Designing a minibinder for 5-formyltetrahydrofolate cyclo-ligase

The starting design is a 63-residue minibinder that lays two helices against 5-formyltetrahydrofolate cyclo-ligase from Bacteroidia. None of these binders has been made or assayed, so every structure and outcome is computed.

Target: MRRAKGGEIVEQKRKLRAKVVEIKRSHSEGELQEFSEEVITTLELTVLFQQAKVILAYYSMADEVATHQLIKKHCLEKQFLLPTVNNGELVLKRYDSEESMSTSAYGIREPVGDAIPESEYGKIDLVIVPGVAFDRKLNRMGRGKGYYDRLLPKIAAPRLAVCFDFQLFDNIPADQGDIKMNMIVCQNEIIVE

Starting design: SDFDSVLEGYEAVEPELSGLLDYLHRRSPMTRDEKKEFAFKLLKANFPEVSDEILREVVDLFI

The binder's first helix presents E16, Y23 and R27, and its second F38, K41, L42 and N46. They meet a target surface running from E38 to Q50, along with the loop and strand from Q187 to I190. Each candidate makes substitutions in the binder and is compared with the current lead, initially the starting design.

Q: Binder Y23 rests against target T41 and L45. What does Y23→F do?

A: The candidate is far inferior by the score and is dropped. F23 keeps the same partners, but binder E16, K41 and L42 lose packing against target V47, I190 and T46, respectively. The contacts do not explain why removing a hydroxyl costs so much.

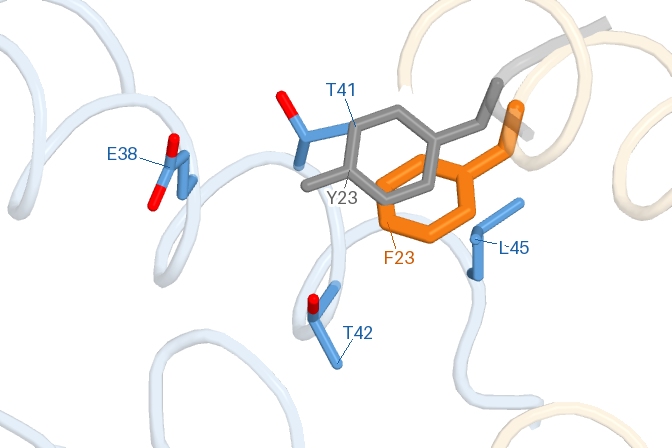
Y23→F near target T41 and L45, with the old side chain gray, the new one orange and target residues blue. Throughout, dashed lines are the polar contacts of just the one model drawn; some don't hold up in repeat predictions, and the text doesn't count them.

Q: Binder K41 forms a salt bridge with target E189 and touches I190. How does K41→M fare?

A: It is expected to reduce affinity, so lysine stays. Methionine lies against both target residues but cannot pair with a charge, which probably accounts for the decline. Binder K44 and A45 gain contacts with target V192 and M183, while binder E16 lets go of target V47 and Q50.

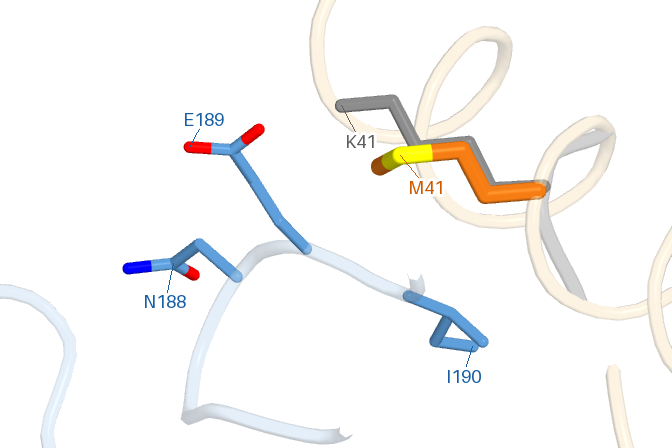
K41→M beside target N188, E189 and I190.

Q: Binder G9 and L24 make no steady contact with the target. What follows from G9→H/L24→K?

A: By the model, this candidate is more likely to bind, and it becomes the current lead. The pose shifts. K24 forms a salt bridge with target E38 and hydrogen bonds to N188 and the Q187 backbone, the former role of binder R27, which now reaches target E34 and F35 as well as E38. H9 only grazes target L45, V47 and Q50. Binder V13 and L17 settle on target L45, and binder L20 on target T41, while binder E16 loses its contacts. The lysine looks the likelier contributor, but the substitutions were not tried separately.

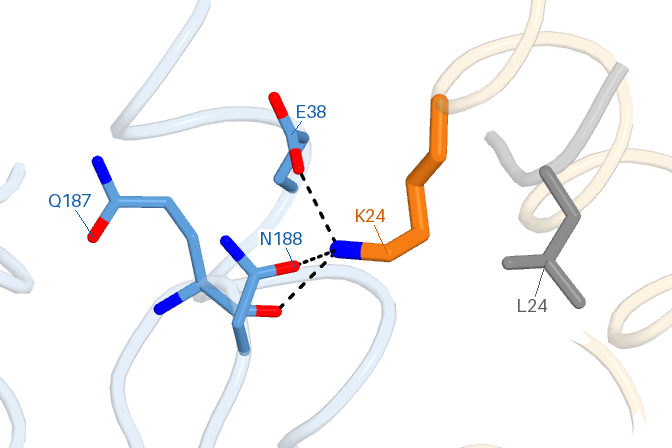
L24→K with target E38, Q187 and N188, the old binder overlaid on the new pose.

Q: Binder L20 lies on target T41 and T42. Binder N46 touches target T46 and V47 and hydrogen bonds to the backbone of L45 and V47. What about L20→Q/N46→I?

A: The pair is much less likely to bind, by the model, which finds no reliable placement for it. Glutamine makes a packing position polar, and isoleucine's side chain cannot hydrogen bond. Either could be responsible, and neither is kept.

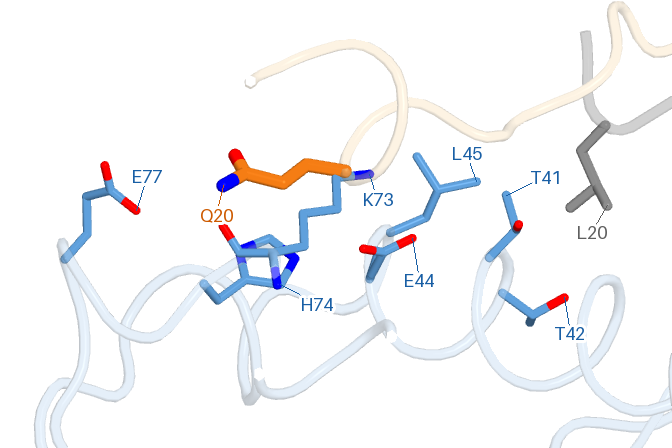
L20→Q near target T41, T42 and L45, overlaid on the earlier pose.

Q: Binder L42 nestles against target L45 and I190. What is the effect of L42→K?

A: Predicted affinity falls sharply, and the lead stands. The candidate has no dependable pose, plausibly because a charged amine is costly to bury between hydrophobic side chains.

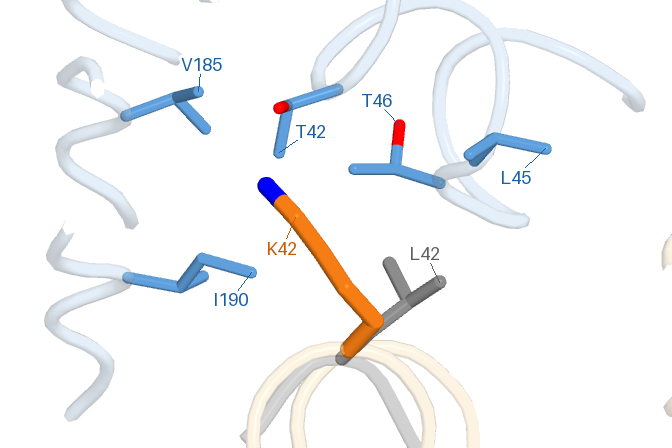
L42→K among target L45, T46 and I190, overlaid on the earlier pose.

Q: Binder F38 leans on target T42. How does F38→M compare?

A: By the score it is far inferior, so phenylalanine remains. M38 touches target T42, N188 and I190, but binder K24 loses its links to target E38 and Q187, and binder R26 pairs with E38 instead. The rigid ring may hold the binder in a position that flexible methionine does not.

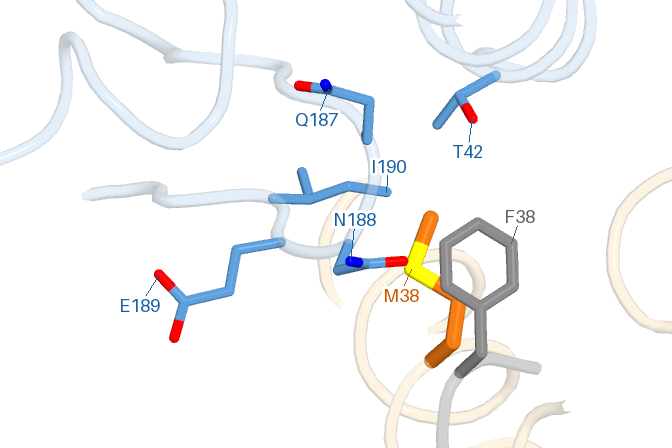
F38→M beside target T42, N188 and I190.

Q: Binder V13 touches target L45, while binder K41 pairs with target E189 and hydrogen bonds to the N188 backbone. What comes of V13→D/K41→Y?

A: A large reduction in affinity is expected, and both are discarded. No convincing pose emerges. Aspartate brings charge to a hydrophobic contact and tyrosine cannot form the salt bridge, so either or both may be at fault.

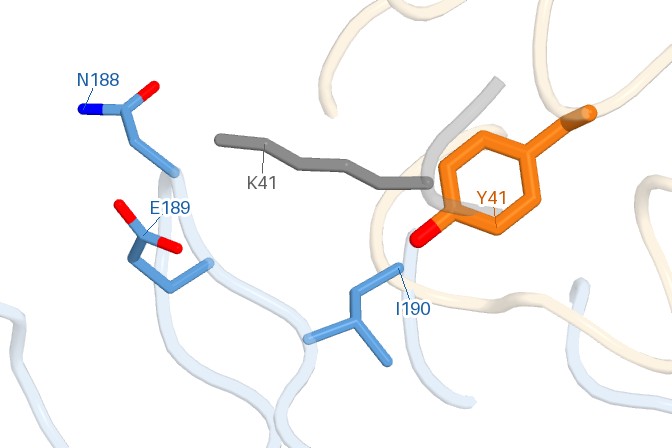
K41→Y with target N188, E189 and I190, overlaid on the earlier pose.

Q: Binder R27 lies against target E34 and F35 and forms salt bridges with E34 and E38. Binder A45 touches target M183. What does R27→K/A45→I do?

A: The model makes binding much less likely, and the lead is unchanged. I45 reaches target I190 and V192 as well as M183, but K27 holds no lasting contact. Lysine may lack the reach and broad charged group of arginine, though the bulkier isoleucine could also be responsible.

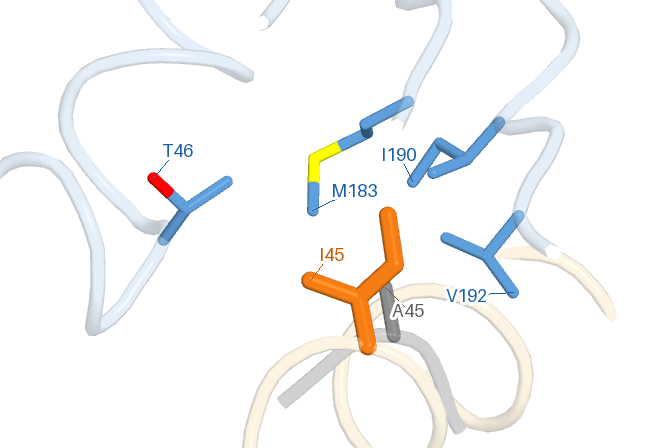
A45→I near target M183, I190 and V192.

Q: Binder V13 sits against target L45. What happens with V13→I?

A: This substitution is expected to enhance affinity, and it joins H9 and K24 in the current lead. I13 still rests on target L45, and binder L42 gains contact with target T46. The extra carbon probably gives a snugger hydrophobic fit.

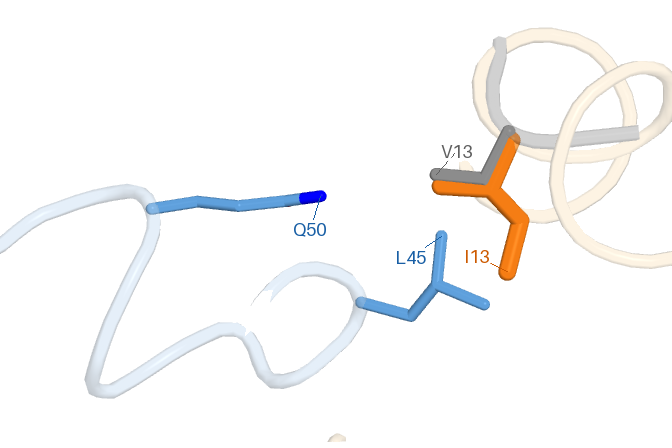
V13→I beside target L45 and Q50.

Q: Binder L17 also touches target L45. How does L17→G fare?

A: It is far less likely to bind, by the model, and leucine stays. The candidate cannot be placed with confidence. Glycine removes the packing side chain and tends to destabilize helices, both plausible causes.

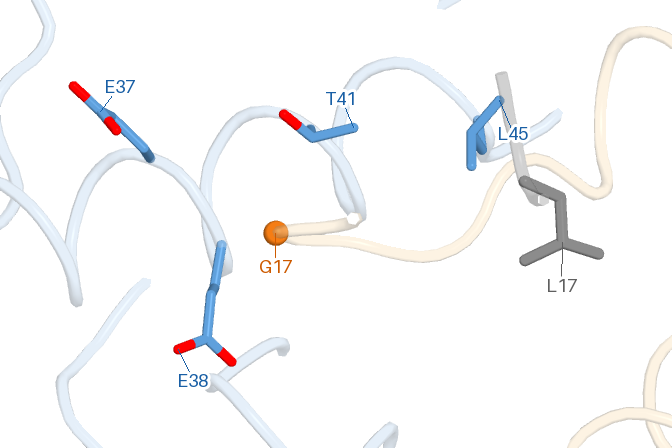
L17→G near target T41 and L45, overlaid on the earlier pose.

Q: Binder K24 pairs with target E38 and hydrogen bonds to N188 and the Q187 backbone. What is the result of K24→T?

A: The result is far inferior by the score and is set aside. T24 makes no stable contact, presumably being too short and lacking the charge. Binder R26 picks up target E38, but binder Y23 loses target E37 and binder R27 loses target E34. This single substitution supports the importance of the lysine.

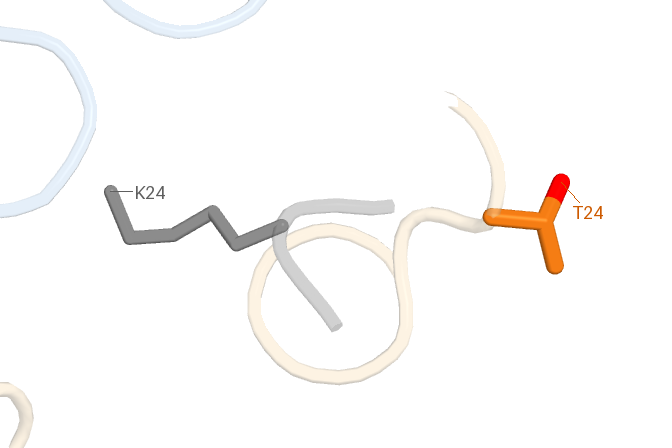
K24→T with the old binder overlaid on the new pose and no target residue near enough to draw.

Q: Binder L20 covers target T41 and T42, and binder R27 engages target E34, F35 and E38. What about L20→R/R27→K?

A: Together they are expected to reduce affinity greatly, so neither is kept. R20 hydrogen bonds to target T42 and the backbone of E38 and Q187, while binder K24 loses its hold on E38 and Q187. K27 again sits idle. The new arginine may displace K24, but its effect cannot be separated from the loss of R27.

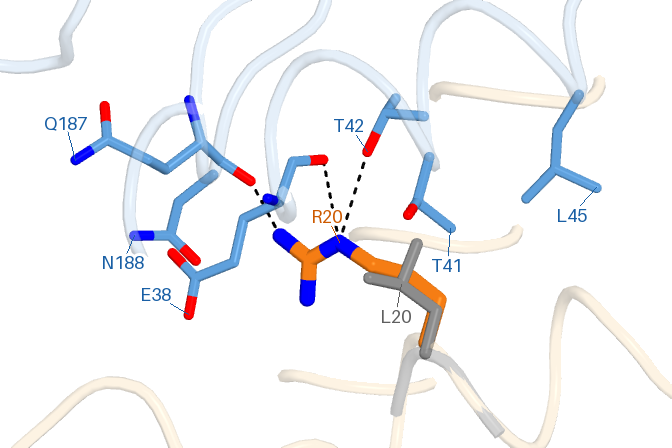
L20→R among target E38, T41, T42 and Q187.

Q: Binder L17 rests on target L45. What does L17→F bring?

A: It brings a steep drop in predicted affinity, and the lead holds. F17 still meets target L45, but on the other helix K41 loses its hydrogen bond to target N188 and L42 loses target T46. The ring may be too bulky. With the glycine result, this suggests that position 17 needs a side chain about the size of leucine.

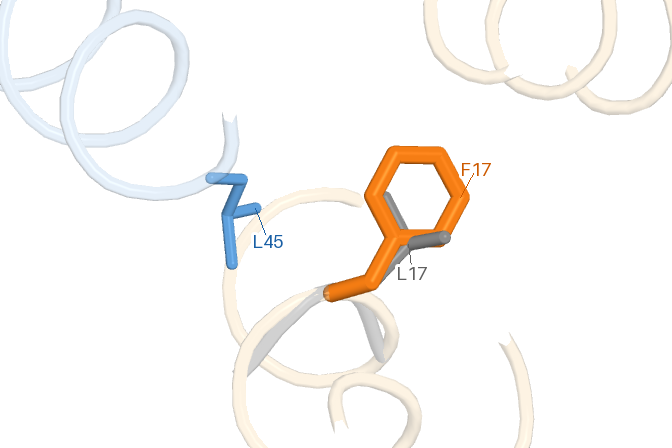
L17→F beside target L45.

Q: Binder I13 touches target L45, and binder F38 touches target T42 and N188. How does I13→G/F38→M compare?

A: By the model, the pair is much less likely to bind, and it is dropped. No trustworthy pose is found. F38→M alone already fared badly in the previous lead, so the cost of glycine is uncertain, although it removes a hydrophobic contact.

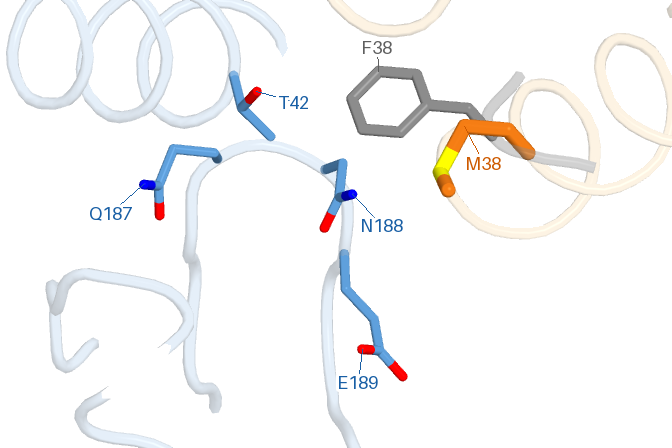
F38→M near target T42, Q187 and N188.

Q: Binder Y23 now hydrogen bonds to target E37 and lies against E38. What follows from Y23→R?

A: The candidate is about level by the score, so the lead keeps tyrosine. R23 hydrogen bonds to target T41 and binder L20 gains target E38, while binder R27 loses target E34 and binder K41 loses its bond to target N188. These gains and losses may roughly cancel.

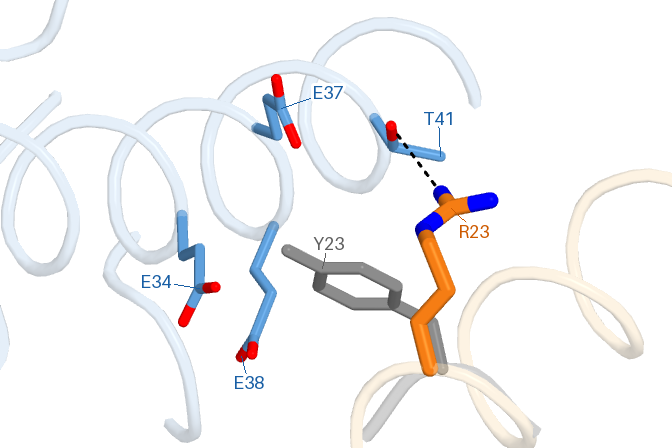
Y23→R with target E34, E37, E38 and T41.

Q: Binder A45 sits against target M183. What is the effect of A45→E?

A: Affinity is expected to fall substantially, and alanine is retained. The model settles on no firm pose. A larger, charged side chain probably suits the hydrophobic surface of target M183, I190 and V192 poorly.

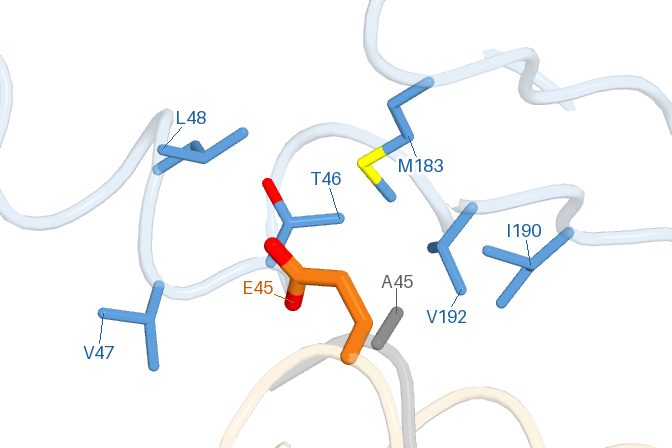
A45→E near target M183, I190 and V192, overlaid on the earlier pose.

The best design overall carries G9→H/V13→I/L24→K. It is far superior to the start by the score, and its interface is predicted with confidence.

Final design: SDFDSVLEHYEAIEPELSGLLDYKHRRSPMTRDEKKEFAFKLLKANFPEVSDEILREVVDLFI

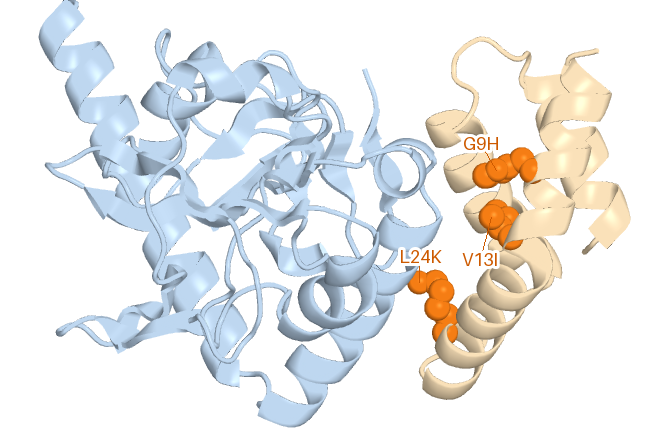
The final complex, with the target pale blue, the binder pale orange and side chains that differ from the start as orange spheres.

The predictions favor a hydrophobic center flanked by positive charges. Around target L45, they favor aliphatic binder residues: isoleucine over valine at 13, and leucine at 17 and 42. Binder F38 is preferred over methionine against target T42 and N188. Binder L20, on target T41 and T42, and binder N46, bonded to the backbone of target L45 and V47, look worth keeping, though they were changed only in pairs.

At the flanks, the predictions favor binder K24 for target E38, Q187 and N188, and binder K41 for target E189. Arginine at binder 27 appears to suit target E34 and E38, although that evidence also comes only from pairs. Position 23 accepts tyrosine or arginine, both able to hydrogen bond, while phenylalanine fared poorly in the starting pose. Alanine remains the favored residue at binder 45, facing target M183.

The model argues against charge at binder 42 or 45, glycine or phenylalanine at 17, and trading the lysines at 24 and 41 for uncharged residues. New contacts alone are a poor guide, since several candidates gained them and still lost predicted affinity.